# Fitting a minibinder to a CheY-like receiver domain

How can a small protein hold on to a surface where greasy side chains sit among charged ones? Covering hydrocarbon is favorable, but burying a charge without a partner is costly, and an exposed strand edge needs precisely aligned hydrogen bonds. That was the problem posed by this site on a CheY chemotaxis protein, or CheY-like receiver domain, from Sphingobacteriaceae.

The target sequence: MNSYRYKNVLLIDDNHIDNLINRKILDNAHYAETITVIDSPEEAFEFVRNSLVTGNDVPEVIFLDLRMPIMNGFEFLRSLIELPNLKPDLIKIFVLSSSLDPKDIKRINENHLVSRFIGKPLTNQILEEI

The starting minibinder, 94 residues long: SAEEEREELQREIMMLMAAMPILMVEIMELEERLLRGENPEEVMKEIERKRKILALAMMFYYEEVEEDEEVRRGGGGKRRRRRRRYRYRRRRNR

Backbone model:
Amino acid sequence: MNSYRYKNVLLIDDNHIDNLINRKILDNAHYAETITVIDSPEEAFEFVRNSLVTGNDVPEVIFLDLRMPIMNGFEFLRSLIELPNLKPDLIKIFVLSSSLDPKDIKRINENHLVSRFIGKPLTNQILEEI
Amino acid sequence: SAEEEREELQREIMMLMAAMPILMVEIMELEERLLRGENPEEVMKEIERKRKILALAMMFYYEEVEEDEEVRRGGGGKRRRRRRRYRYRRRRNR
């Protein structure tokens, strides 16, 4: 009998402190059986691509930080669009941000892969909604 | 194993302890930007966010230190097993 909401969740953020805190929040909420934390968007893209090819460890939910120095979150999303095995609604993608800048919100709302824009850090209240 | 679980707990305690002074310095730098009038609404929101992260780090730190003390006092008795299934991937770049 499994009390977790999801099987596989992926957290993508280059900030190690934010990653530690958000992982603890997810763990305490019993949000996912497996939480994968990747601090490199390039490695995260490869992880997703490989999971779709093999059918193993496919994330049901992705929490994606926008502000990453080398490959930002917008570039990650653009790369995902090109993946042939990414079917509509297969992966829920939530964008995490420390800022609610209207320009960032507008860009994200124009991206059909993104389910919702969420402020950091995660909270139990928001996890209950998603 | 119990030994692996304790080693992981101790690593997390060290990470939490290290995070607190880093967050405090970052907050101080943001407060200086606020005093200079740089993007006051965004800077204030970031200060509030980092203060929440700091409070959470402190809370998790004390919880894990208490858990580590319970494991130490329990000896070979009851084992506390956290159901943690996570994988961490990072570039190995120093």

Every structure and binding outcome here was predicted by computer, and none was measured.

The binder began with two helices laid over target Ile17, Leu20 and Ile21, and a short strand in its arginine-rich tail paired with target Ile35 and Val37. Each trial made substitutions in the parent, meaning the best design up to that point.

## Trial 1

With E12R/R85I/R89P, predicted affinity fell sharply, and no reliable pose emerged. In the parent, Glu12 on the first helix formed a salt bridge with target Arg23, while tail residues Arg85 and Arg89 made backbone hydrogen bonds to target Ile35 and Val37. Reversing the charge could create repulsion, and proline has no amide hydrogen to donate, so either might have hurt.

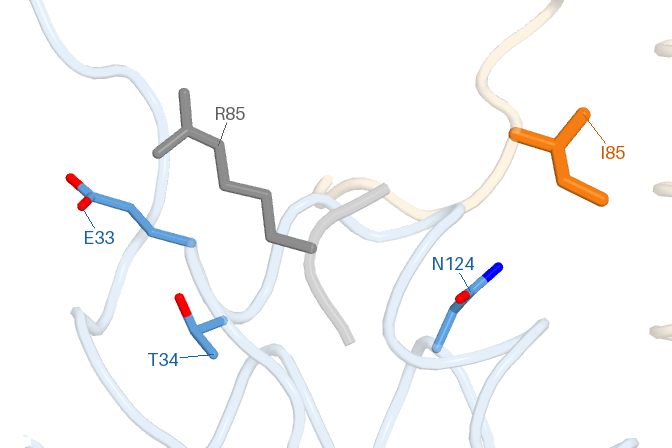
R85I overlaid on the parent's pose near target Glu33, Thr34 and Asn124, with the old side chain gray, the new one orange and target residues blue. These views use one predicted model apiece and draw its polar contacts as dashes; the text counts only contacts that most of the models share.

## Trial 2

R49N/R84Q/R89W greatly destabilized the modelled complex, leaving no trustworthy pose. Arg49, on the second helix, had paired with target Asp18, and a short, neutral asparagine cannot form that salt bridge. Tryptophan also added bulk where Arg89 had rested against target Ile38 and Phe47. Any relief from moving the charge of Arg84 away from target Arg23 and Lys24 was apparently insufficient.

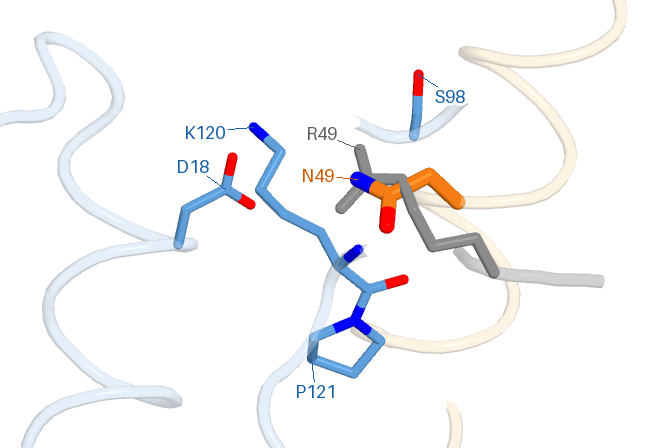
R49N with target Asp18, Ser98, Lys120 and Pro121.

## Trial 3

The F60L/Y88K variant showed far poorer predicted binding. On the second helix, Leu60 still reached target Ile21 and Lys24 but lost the phenylalanine's contact with Ile25. In the strand, Lys88 gave up the tyrosine's hydrogen bonds to target His16 and Asp39. Contacts with target Ile17 and Asp18 vanished too, suggesting that the fit had loosened more widely.

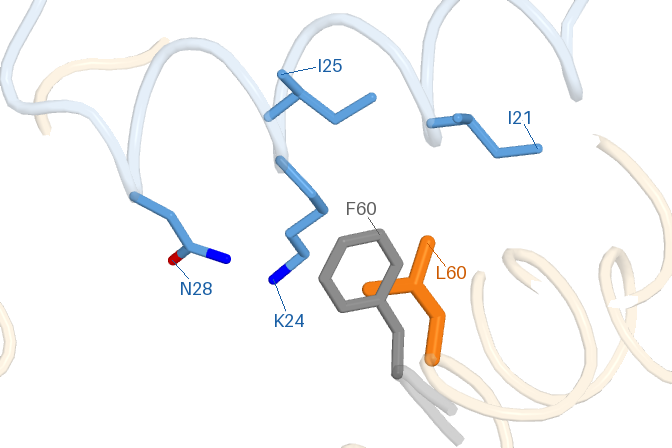
F60L among target Ile21, Lys24, Ile25 and Asn28.

## Trial 4

Carrying R87G/R89Q, the binder was predicted to bind much like the parent, which was retained. Gly87 lost a salt bridge to target Asp57 but kept the backbone hydrogen bonds to target Ile35 and Val37, which need no side chain. Gln89 only brushed the target. Neither arginine seemed essential.

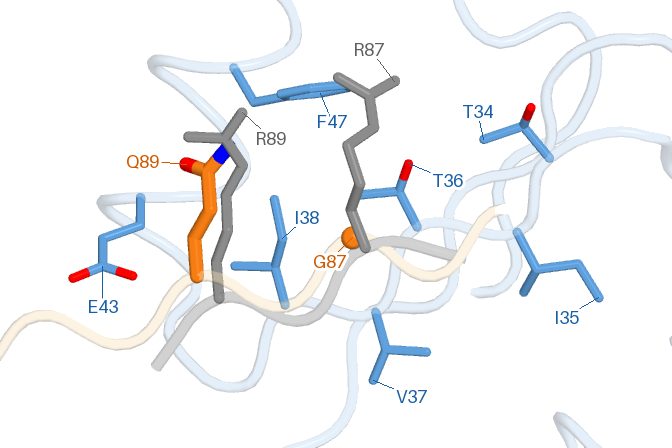
R87G and R89Q along target Thr34 to Ile38, with Glu43 and Phe47.

## Trial 5

Modelling L16F/R90G suggested better binding, and this variant became the parent. On the first helix, Leu16 had contacted only target Leu20, whereas Phe16 also reached Lys24. A broad ring can plausibly cover both a leucine and the hydrocarbon stem of a lysine. Binder Glu63 gained a salt bridge to that lysine and a hydrogen bond to target Asn28. Position 90, in the tail, made only faint contact before and after, but its contribution could not be separated out.

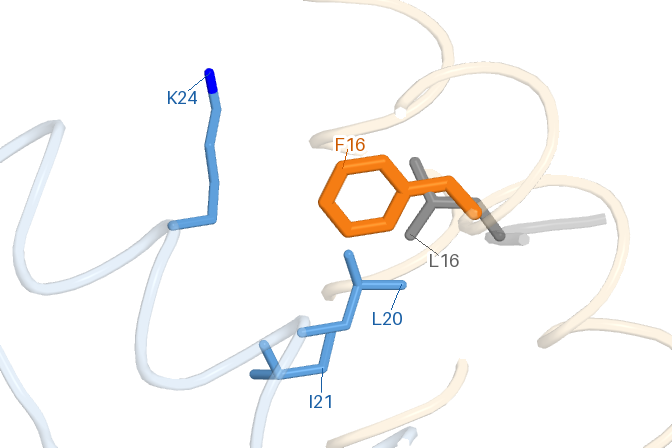
L16F beside target Leu20, Ile21 and Lys24.

## Trial 6

With E8Y/R87G in place, the binder appeared to match the parent in predicted binding, and neither substitution was kept. Tyr8 gave the first helix a new hydrogen bond to target Arg23, and Gly87 regained backbone pairing with target Ile35 and Val37. However, the pose shifted and binder Glu64 packed less against target Lys24, so gains and losses may have cancelled.

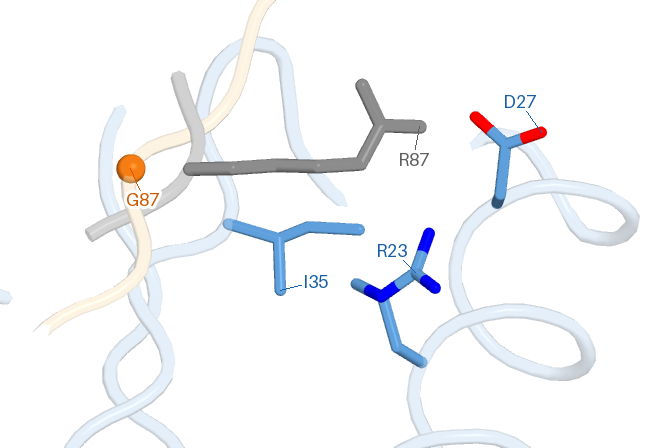
R87G with target Arg23, Asp27 and Ile35.

## Trial 7

For E63Q/R89Q, predicted affinity stayed about level, and the parent stood. Gln63, on the second helix, lost the salt bridge to target Lys24 and the hydrogen bond to Asn28. Gln89 kept its backbone bond to target Val37 and settled against Ile38. Either the Glu63 contacts were worth little, or the strand compensated.

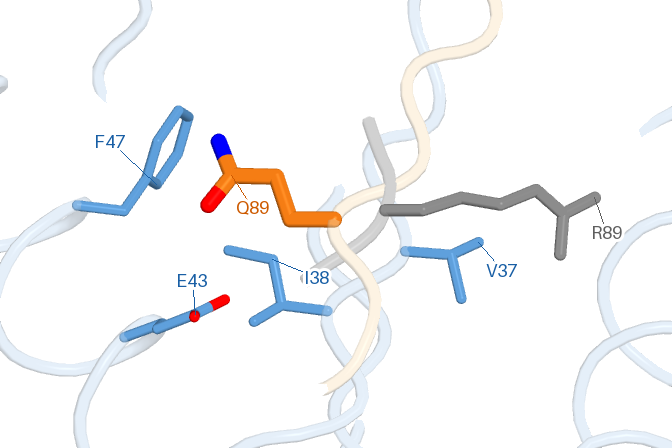
R89Q near target Val37, Ile38, Glu43 and Phe47.

## Trial 8

K52H/R89Q left the stability of the modelled complex essentially unchanged and was not adopted. Lys52, on the second helix, had made no steady contact, while His52 reached target Pro121. Gln89 added a backbone bond to target Asp39, but binder Glu63 lost its bond to target Asn28. New contacts at the rim brought no net benefit.

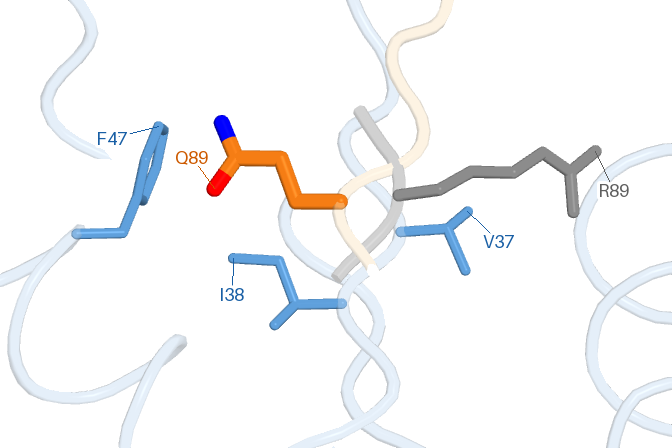
R89Q beside target Val37, Ile38 and Phe47.

## Trial 9

The E12K/R82S variant showed much weaker predicted binding, with no dependable pose. Serine removed a tail arginine that had touched target Asn28 but lay close to the like-charged Lys24. Lysine replaced the acidic partner of target Arg23. As in trial 1, a positive charge at binder position 12 was a likely culprit, though again it was not tested alone.

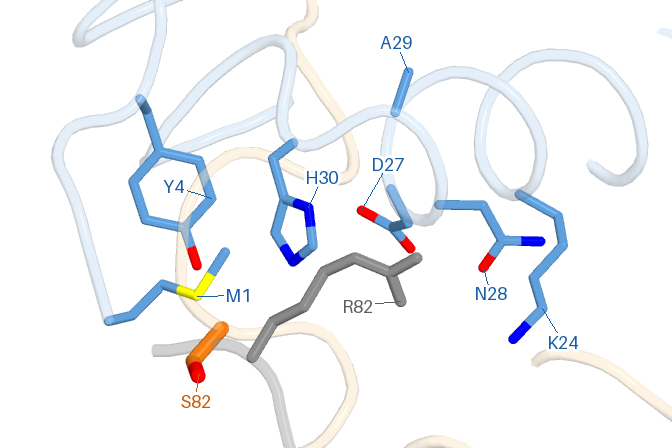
R82S overlaid on the parent's pose near target Tyr4, Lys24, Asp27 and Asn28.

## Trial 10

Carrying M15Q/I53L/R89Q, the binder was expected to bind about as well as the parent, which stayed in place. On the helices, Gln15 still lay against target Leu20, and Leu53 preserved the contacts with target Ile21 and Pro121. Gln89 again paired with target Val37 and Asp39. Side chains of similar size seemed able to do the same packing.

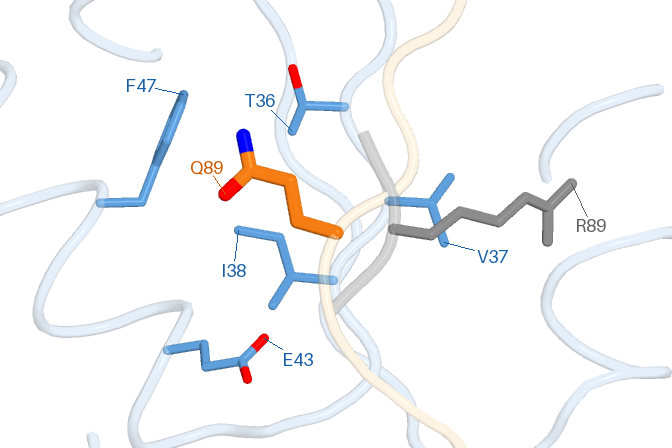
R89Q alongside target Thr36, Val37, Ile38, Glu43 and Phe47.

## Trial 11

Modelling L56N/Y88I suggested far poorer binding and gave no convincing pose. Leu56, on the second helix, had covered target Ile21, and a polar amide there would probably pay to shed water without finding a hydrogen-bonding partner. Tyr88 only grazed the target in this parent, so its contacts said little about its share of the loss.

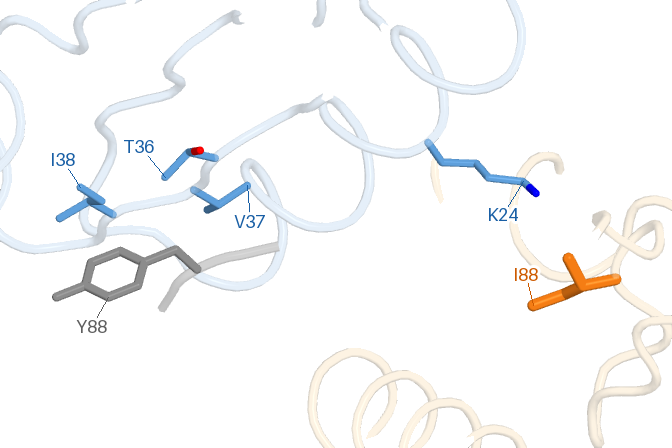
Y88I overlaid on the parent's pose near target Lys24, Thr36, Val37 and Ile38.

## Trial 12

With L23N/R83E/Y86M in place, the binder was predicted to underperform the parent badly, and it could not be placed with confidence. Leu23, on the first helix, had rested on target Ile17, so this again put asparagine against hydrocarbon. In the tail, Arg83 had contacted target Tyr4, and Tyr86 had skimmed target Glu33 to Ile35. Any of the three could have contributed.

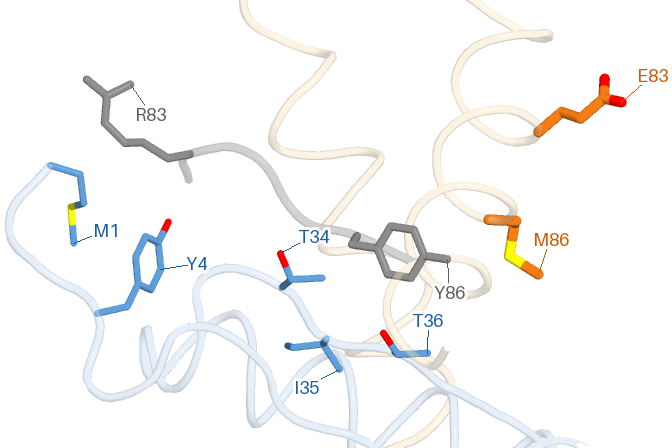
Y86M and R83E overlaid on the parent's pose near target Met1, Tyr4, Thr34, Ile35 and Thr36.

## Trial 13

For L23K/R82E/R85W, predicted affinity dropped steeply. Lys23 still touched target Ile17, but brought a charge to a greasy spot. Glu82 made no lasting contact, and Trp85 traded a salt bridge with target Asp27 for packing against target Arg23 and Ile35. The pose shifted, breaking the bridge from binder Glu12 to target Arg23 and pulling binder Phe16 off target Lys24.

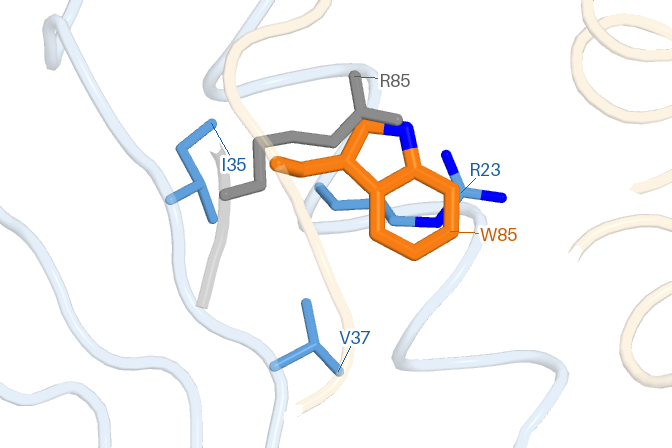
R85W near target Arg23, Ile35 and Val37, with the parent binder overlaid on the new pose.

## Trial 14

F16L/A19Y/E63D strongly destabilized the predicted complex. Leu16 no longer reached target Lys24, and the shorter Asp63 lost both target Lys24 and Asn28. Tyr19 took over the alanine's contact with target Ile17, while its first-helix neighbors Ile22 and Leu23 lost theirs, and the bridge from binder Arg49 to target Asp18 broke. The large ring may have propped the helix away.

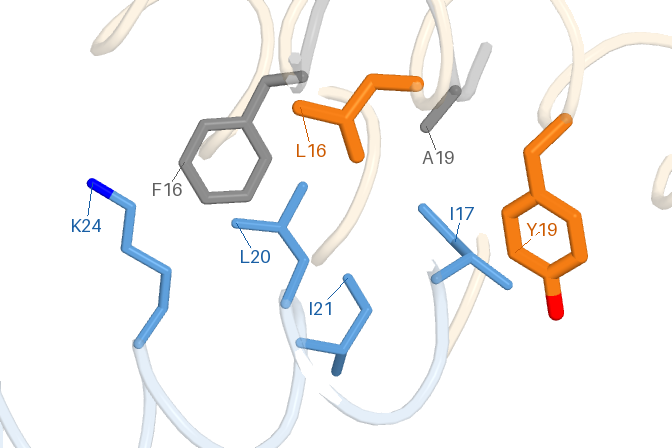
F16L and A19Y facing target Ile17, Leu20, Ile21 and Lys24.

## Trial 15

The I13M/K45A/E64D variant showed better predicted binding and became the parent. Helical positions 13 and 45 had no steady target contact before or after. Asp64, on the second helix, kept the salt bridge to target Lys24 with less packing, and binder Glu12 gained a bridge to the same lysine. Better charge pairing was a possible cause, but the contacts did not show which substitution mattered.

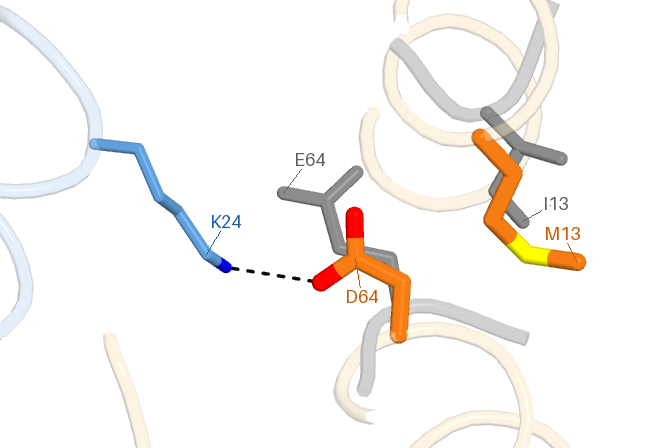
E64D and I13M, shown with target Lys24.

## Trial 16

Carrying F16E/R49L, the binder was predicted to bind far worse than the parent. Phe16 had covered target Leu20, Ile21 and Lys24, whereas Glu16 scarcely reached Leu20. Leu49 stayed against target Ser98 but could not pair with Asp18, and the pose shifted. A charge had replaced a hydrophobic contact and a hydrophobe had replaced a salt bridge, probably a poor exchange at both sites.

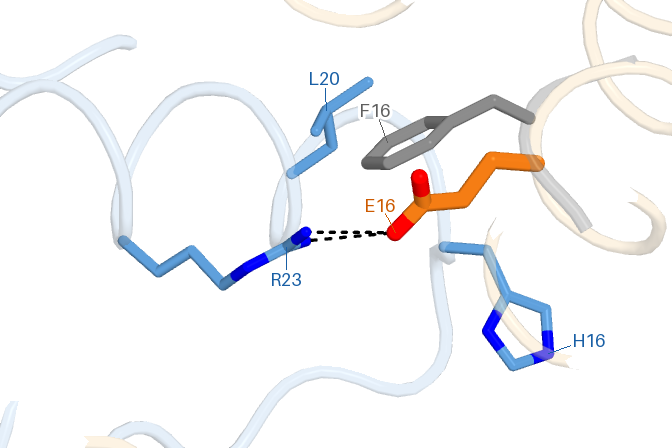
F16E near target His16, Leu20 and Arg23, with the parent binder overlaid on the new pose.

## Trial 17

Modelling A55Q/R73K/Y86P suggested little change in binding, so the parent remained. Positions 55 and 73, on the second helix, stayed clear of the target. Pro86 picked up contacts with target Thr34 and Ile35 that the tyrosine had lacked in this parent. Proline was perhaps tolerated because it sat in the loop just before the paired strand.

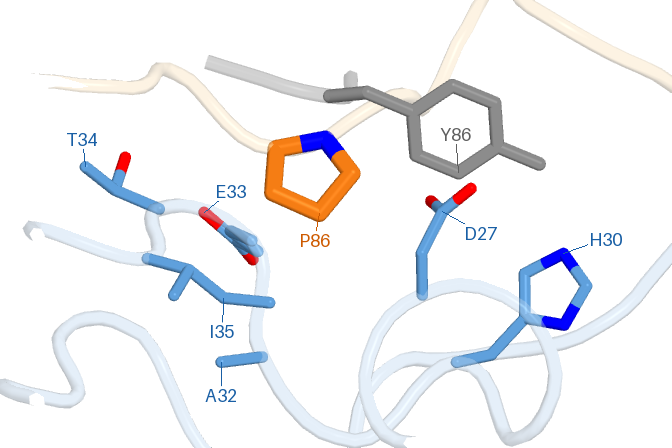
Y86P near target Asp27, His30, Glu33, Thr34 and Ile35.

## Trial 18

With I22H/Y88A/R92Q in place, the binder appeared to fall far short of the parent, with no credible predicted pose. Histidine put a polar ring where Ile22 had met target Ile17. In the tail, Arg92 had hydrogen-bonded to target His16 and lain against Asp39, while Tyr88 had touched the target only lightly. All three replacements of Tyr88 accompanied large predicted losses, but always alongside other substitutions.

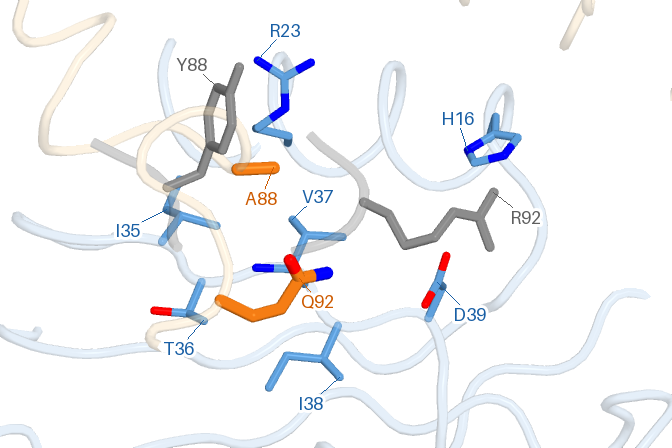
Y88A and R92Q near target His16, Arg23 and Ile35 to Asp39.

## What this target wants

The best design came from trial 15 and carried I13M/L16F/K45A/E64D/R90G. It had a confidently modelled interface and was predicted to bind far better than the starting design.

Its sequence: SAEEEREELQREMMMFMAAMPILMVEIMELEERLLRGENPEEVMAEIERKRKILALAMMFYYEDVEEDEEVRRGGGGKRRRRRRRYRYRGRRNR

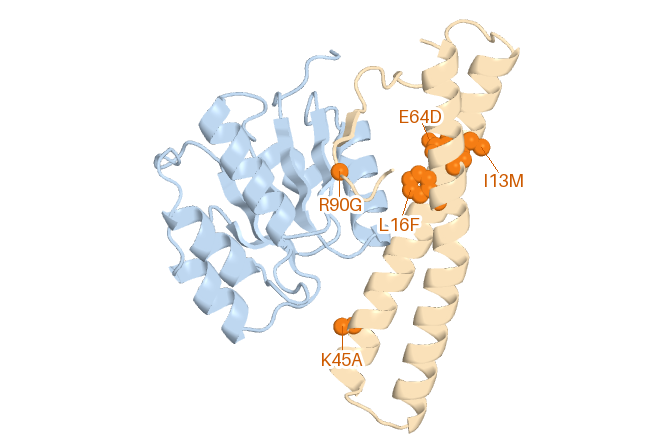
The final complex, with the target pale blue, the binder pale orange and side chains that differ from the start as orange spheres.

Since substitutions always came in groups, the preferences at single positions are inferences. The predictions favor a hydrophobic center, with binder Ala19, Ile22 and Leu23 around target Ile17, Ile53 and Leu56 against target Ile21, and aromatic rings at binder positions 16 and 60 spanning target Leu20, Ile21, Lys24 and Ile25.

Around that center, they favor complementary charges: acids at binder positions 12 and 64 for target Arg23 and Lys24, and arginine at 49 for target Asp18. In the tail, they favor backbone pairing with target Ile35 and Val37, with some freedom of side chain at binder positions 87 and 89, and caution about replacing Tyr88 or Arg92.

They argue against a positive charge at binder position 12, bulk at 19, polar or charged groups at 16, 22, 23 and 56, and proline or tryptophan at 89.